# Antibody Fv variants against Marinoscillum acylphosphatase

The binder covers a largely helical face of Marinoscillum acylphosphatase, along with an adjoining loop and strand. This surface mixes glutamates and lysines with leucine and aromatic side chains. All structures and outcomes here are computed rather than measured, with each effect coming from a comparison of predicted interfaces.

Target sequence: MALEIRCFGKVQGVFFRASTKNLADDLKLKGWVQNEVEGSVLIHAEGDYKKLAELLEWSKEGPQFAVVNRVESWEAPDEDYPTFEIRQR

Starting Fv: VH: EVQLVESGGGLVKPGGSLRLSCAASGFTFSKYAMHWVRQTPEKRLEWVATIGAFRGRKYFPDSVKGRFTISRDNAKNSLYLQMNSLRAEDTAVYYCARNNLAYTDTPNSIMDVWGQGTTVTVSS VL: DIVMTQTPLSLSVTPGQPASISCKSSQRIIFYNLFTYLNWYLQKPGQSPQLLIYYASNRDSGVPDRFSGSGSGTDFTLKISRVEAEDVGVYYCMQSFQVPLTFGGGTKVEIK

Numbering is sequential along each chain and follows no antibody scheme. Each trial mutates the running best, initially the starting Fv.

## Trial 1

Light-chain L34->H and Y37->Q alter CDR-L1, where L34 rests against target S73, W74 and E75, and Y37 hydrogen-bonds to target E57 and K60. In their presence, predicted binding appears greatly diminished. The Fv cannot be placed reliably, and either lost packing or lost hydrogen bonds could be responsible.

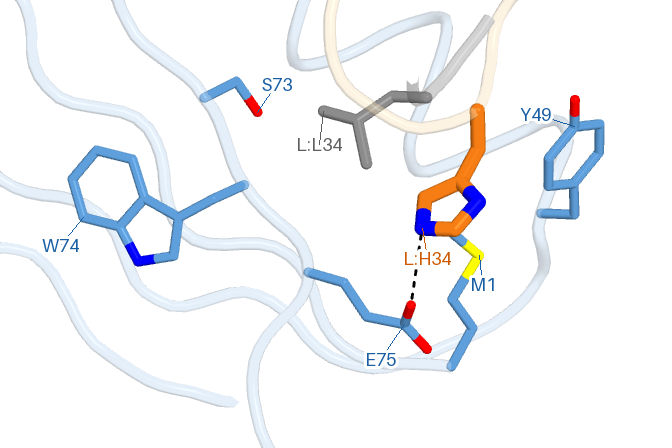
Light-chain L34->H near target S73, W74 and E75, with the old side chain gray, the new one orange and target residues blue. Only one of the repeated predictions is pictured each time, with dashes for its possible hydrogen bonds; the description keeps to bonds found in a majority of the models.

## Trial 2

Heavy-chain N108->S accompanies light-chain Y32->D and L34->T. N108 hydrogen-bonds to target E57, Y32 bonds to the backbone of target V71 and touches E72, and L34 lies further along that strand. When these enter the running best, predicted binding declines sharply. No dependable complex emerges, perhaps because the shorter side chains give up too much contact together.

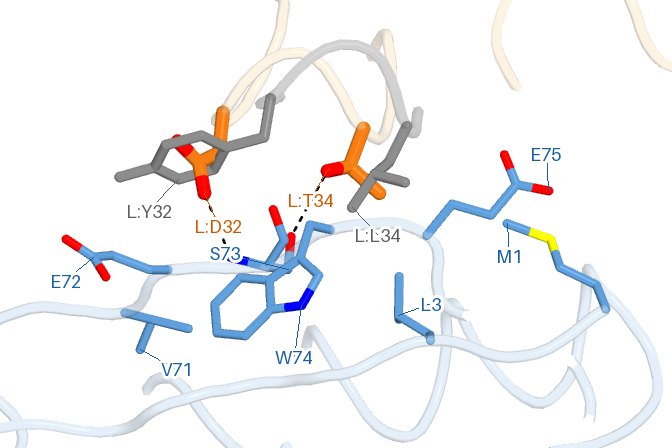
Light-chain L34->T and Y32->D beside target V71 through E75.

## Trial 3

Heavy-chain R55->W and T104->K join light-chain F35->V. R55 forms a salt bridge with target E61 and bonds to the neighboring loop's backbone, T104 touches target E57, and F35 nestles among target L3, Y49, A53 and L56. With these tried, binding drops steeply, per model. The pose is uncertain, though valine plausibly underfills the hydrophobic patch.

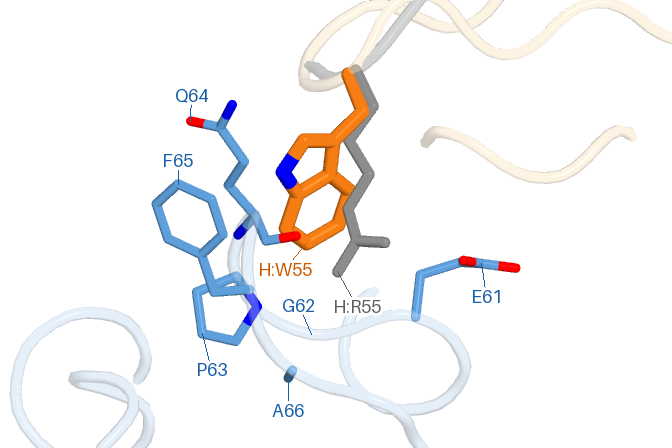
Heavy-chain R55->W, overlaid on the earlier design's pose, with target E61 through A66.

## Trial 4

Heavy-chain Y103->R comes with light-chain Y54->F and Y55->H. Y103 lies across target L23, D26 and L27 and hydrogen-bonds to D26, while Y54 grazes target Y49 and K50 and Y55 leans on Y49. The prediction: a far worse binder. Without a reliable structure, one guess is that charged arginine suits the target's leucines poorly.

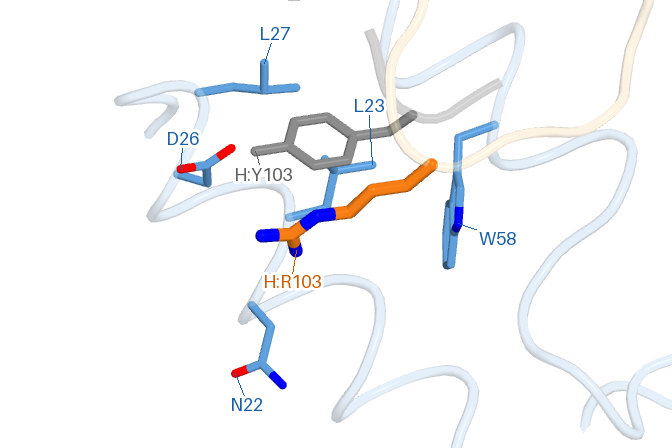
Heavy-chain Y103->R beside target L23, D26 and L27.

## Trial 5

Heavy-chain S109->V is combined with light-chain Y32->D and T36->N. Only Y32 has steady contacts, with target V71 and E72. In the presence of these mutations, predicted binding appears enhanced, and all three are carried forward.

Light-chain D32 hydrogen-bonds to the backbone and side chain of target S73, both suitable donors for a carboxylate. Packing also shifts elsewhere, with heavy-chain L101 gaining target K50 and A53, and heavy-chain T106 gaining target K60. The S73 bonds may help, but no mutation is isolated, and Y32->D also features in the much poorer variant of trial 2.

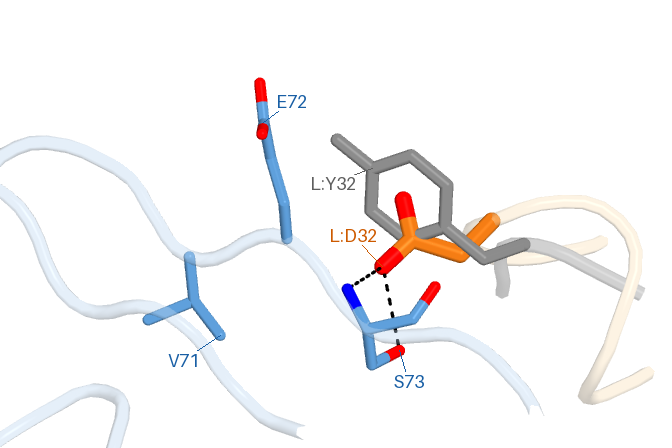
Light-chain Y32->D beside target V71, E72 and S73.

## Trial 6

Heavy-chain T104->V swaps a hydroxyl for a methyl in a CDR-H3 residue touching target E57. When it is introduced, predicted binding declines sharply.

Valine still touches E57, but heavy-chain N100 loses its backbone hydrogen bond with target K50, and heavy-chain D105 approaches the like-charged target E61. The hydroxyl may help hold the loop in a shape that suits this acidic helix.

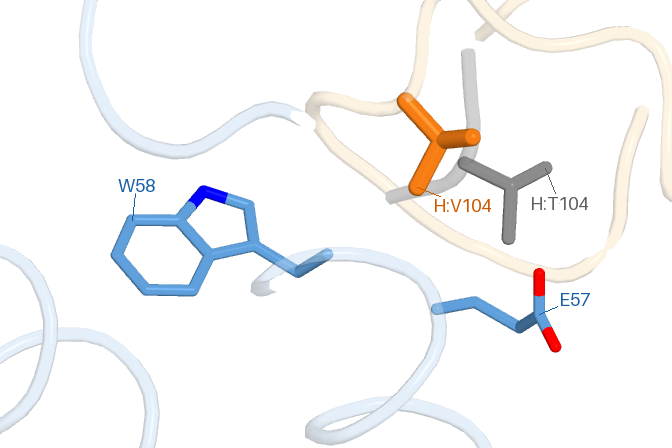
Heavy-chain T104->V beside target E57 and W58.

## Trial 7

Heavy-chain R57->M and D112->L accompany light-chain Y55->F. R57 forms a salt bridge with target E61, D112 skims target K50, and Y55 contacts target Y49. With this set tried, binding falls heavily, per model. No trustworthy pose results. Methionine cannot keep the salt bridge, which is one possible cause.

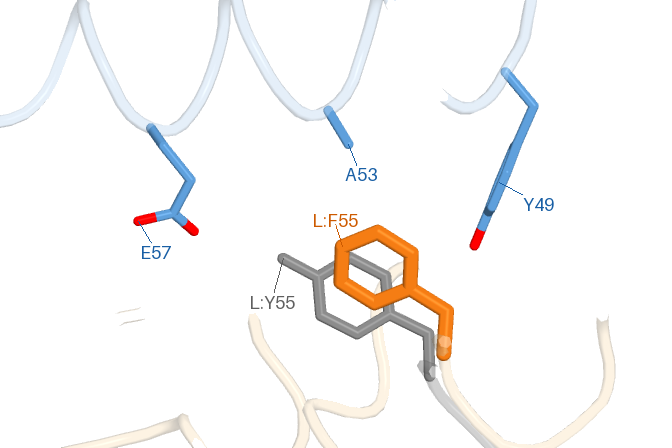
Light-chain Y55->F near target Y49, A53 and E57.

## Trial 8

Light-chain F31->M replaces a CDR-L1 ring lying against target L56 and K60. The prediction: a better binder, which becomes the running best. Methionine keeps only the K60 contact, so the contacts do not explain the gain. A flexible side chain may simply fit more easily beside the lysine.

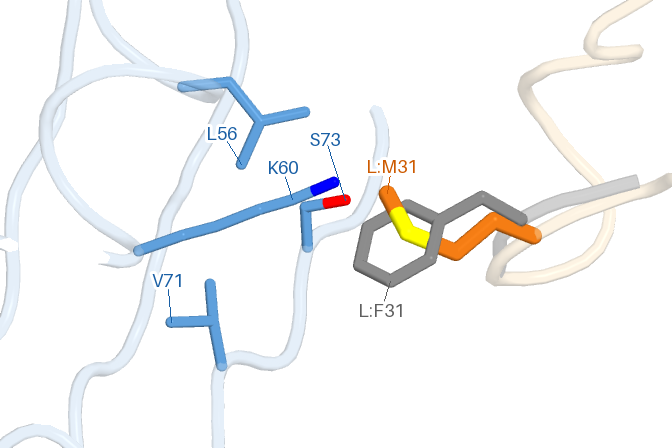
Light-chain F31->M near target L56 and K60.

## Trial 9

Heavy-chain F54->T and R55->L alter CDR-H2. F54 touches target W58, while R55 pairs with target E61, bonds to the backbone from E61 to Q64 and rests on Q64. In their presence, predicted binding appears enhanced, and both are kept.

T54 makes no lasting contact, and L55 retains only the packing against Q64. These losses leave the gain unexplained, although arginine's polar bonds may not repay the cost of ordering and desolvating it.

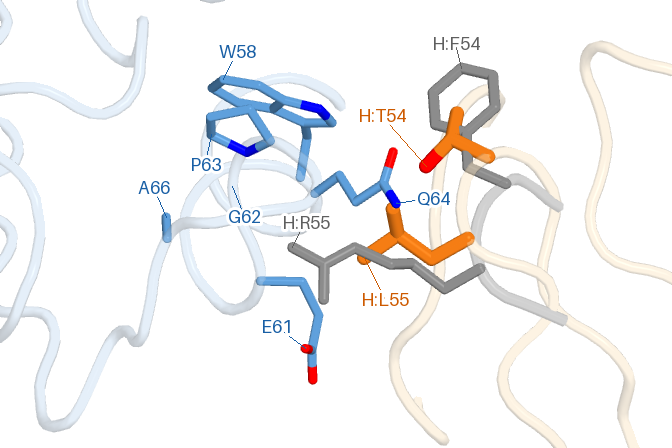
Heavy-chain R55->L and F54->T near target W58, E61 and Q64.

## Trial 10

Heavy-chain R57->H changes the salt-bridge partner of target E61, and heavy-chain T106->Y changes a residue that hydrogen-bonds to target E57 and touches K60. When both are introduced, predicted binding declines greatly.

H57 scarcely reaches E61, and Y106 keeps only K60. Light-chain Y55 gains a hydrogen bond to E57, apparently too little to offset the lost polar contacts.

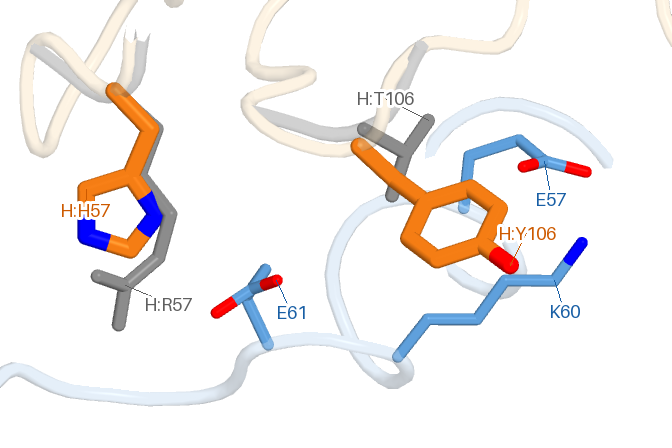
Heavy-chain T106->Y and R57->H beside target E57, K60 and E61.

## Trial 11

Heavy-chain R57->N joins light-chain M31->W and Y55->V. The old residues contact target E61, K60 and Y49, respectively. With these tried, binding drops steeply, per model. The Fv's placement is unclear, so the missing charge, the bulky tryptophan and the lost tyrosine ring all remain possible causes.

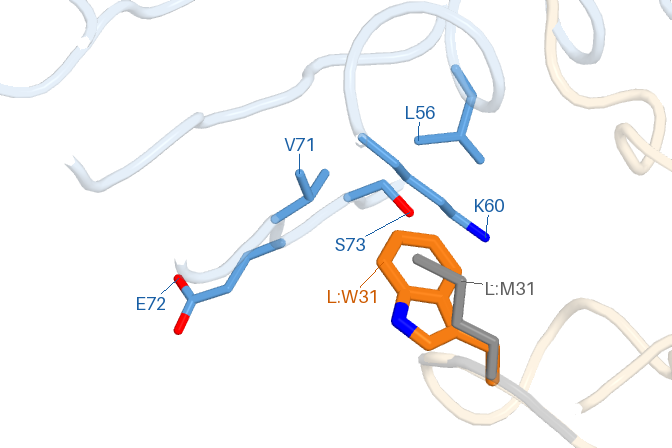
Light-chain M31->W, overlaid on the earlier design's pose, near target L56, K60 and V71.

## Trial 12

Heavy-chain N100->Y is paired with light-chain L34->I. N100 hydrogen-bonds to target K50 through both backbone and side chain, and L34 sits against target W74. The prediction: a worse binder. I34 keeps W74, whereas Y100 merely rests against K50, making the lost hydrogen bonds the likelier cause.

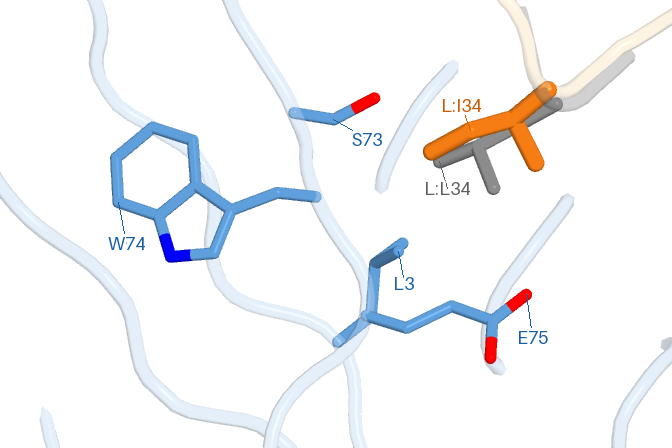
Light-chain L34->I beside target S73, W74 and E75.

## Trial 13

Heavy-chain Y103->W and T106->Y enlarge two CDR-H3 residues. Y103 covers target L23 and L27 and bonds to D26, while T106 bonds to target E57 and touches K60. In their presence, predicted binding appears greatly diminished.

W103 keeps L23 and D26 but loses L27, and Y106 again lacks the E57 bond. The parallel with trial 10 points toward T106->Y without isolating it.

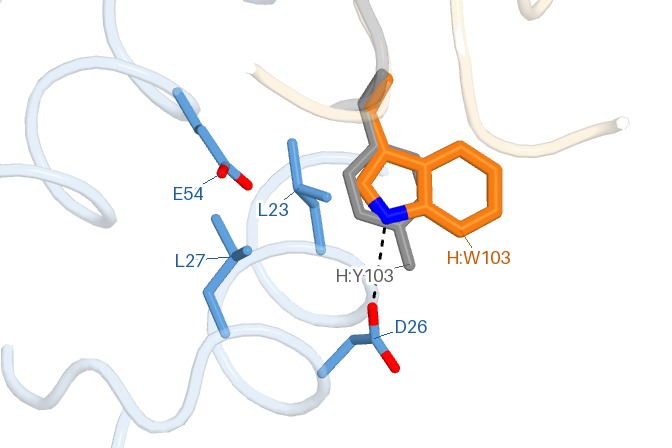
Heavy-chain Y103->W beside target L23, D26 and L27.

## Trial 14

Heavy-chain L101->K and D112->Y come with light-chain L34->N. L101 lies against target K50, A53 and E54, D112 brushes K50, and L34 touches target W74. When these are introduced, predicted binding declines severely. No convincing pose is found. Lysine may be repelled by K50, and asparagine may suit W74 poorly.

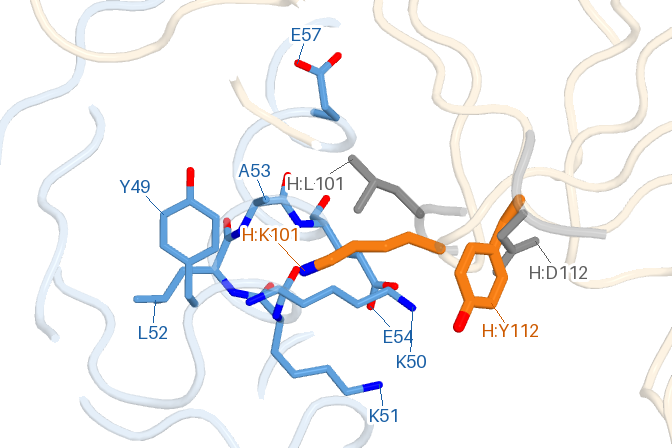
Heavy-chain L101->K and D112->Y, overlaid on the earlier design's pose, near target K50, A53 and E54.

## Trial 15

Heavy-chain L101->S and T106->I accompany light-chain D32->N. L101 covers target K50, A53 and E54, T106 contacts target E57 and K60, and D32 bonds to target S73. With these tried, binding drops sharply, per model. The structure is too uncertain to interpret, but losing leucine's bulk, threonine's hydroxyl or aspartate's charge could each contribute.

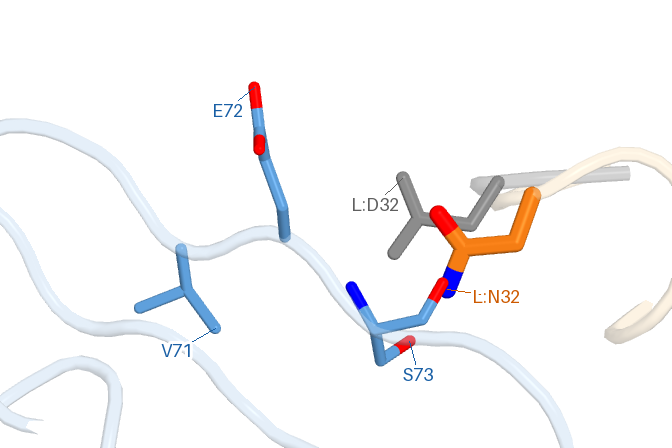
Light-chain D32->N, overlaid on the earlier design's pose, beside target V71, E72 and S73.

## Trial 16

Heavy-chain L101->M replaces the branched side chain lying on target K50, A53 and E54. The prediction: a worse binder. Methionine keeps A53 and E54 but loses K50, which light-chain Y54 now touches. Leucine's shape probably fits this stretch of helix more closely.

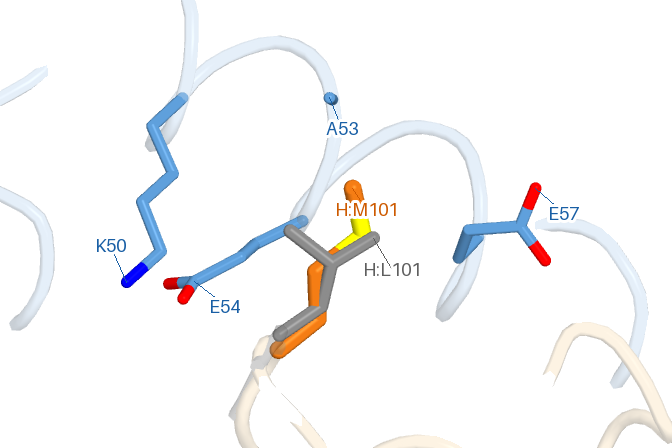
Heavy-chain L101->M beside target K50, A53 and E54.

## The best design

The variant from trial 9 is best overall, with a confidently modelled interface and far better predicted binding than the start. It carries heavy-chain F54->T, R55->L and S109->V, and light-chain F31->M, Y32->D and T36->N.

Its sequence: VH: EVQLVESGGGLVKPGGSLRLSCAASGFTFSKYAMHWVRQTPEKRLEWVATIGATLGRKYFPDSVKGRFTISRDNAKNSLYLQMNSLRAEDTAVYYCARNNLAYTDTPNVIMDVWGQGTTVTVSS VL: DIVMTQTPLSLSVTPGQPASISCKSSQRIIMDNLFNYLNWYLQKPGQSPQLLIYYASNRDSGVPDRFSGSGSGTDFTLKISRVEAEDVGVYYCMQSFQVPLTFGGGTKVEIK

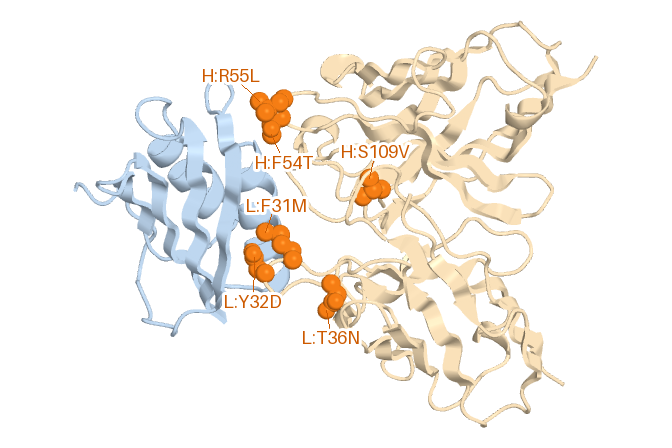
The whole complex, with the target pale blue, the binder pale orange and side chains that differ from the start as orange spheres.

## What this target wants

The predictions favor polar partners for the target's charged helix. Heavy-chain T106 and N108 and light-chain Y37 hydrogen-bond to target E57, heavy-chain R57 pairs with target E61, and heavy-chain N100 bonds to target K50. On the neighboring strand, light-chain D32 bonds to target S73.

Around these bonds, they favor hydrophobic and aromatic packing: heavy-chain Y103 on target L23 and L27, light-chain F35 and Y55 around target Y49, and light-chain L34 on target W74. Heavy-chain position 55 accommodates leucine and needs no salt bridge. All of these preferences rest on modelled contacts and combined mutations.

Single mutations give the clearest evidence, favoring threonine over valine at heavy-chain 104, leucine over methionine at heavy-chain 101, and methionine over phenylalanine at light-chain 31. The predictions argue against removing the polar contacts of heavy-chain R57, N100 and T106, putting polar or charged residues at the hydrophobic contacts, or assuming that side chains of similar size are interchangeable in CDR-H3.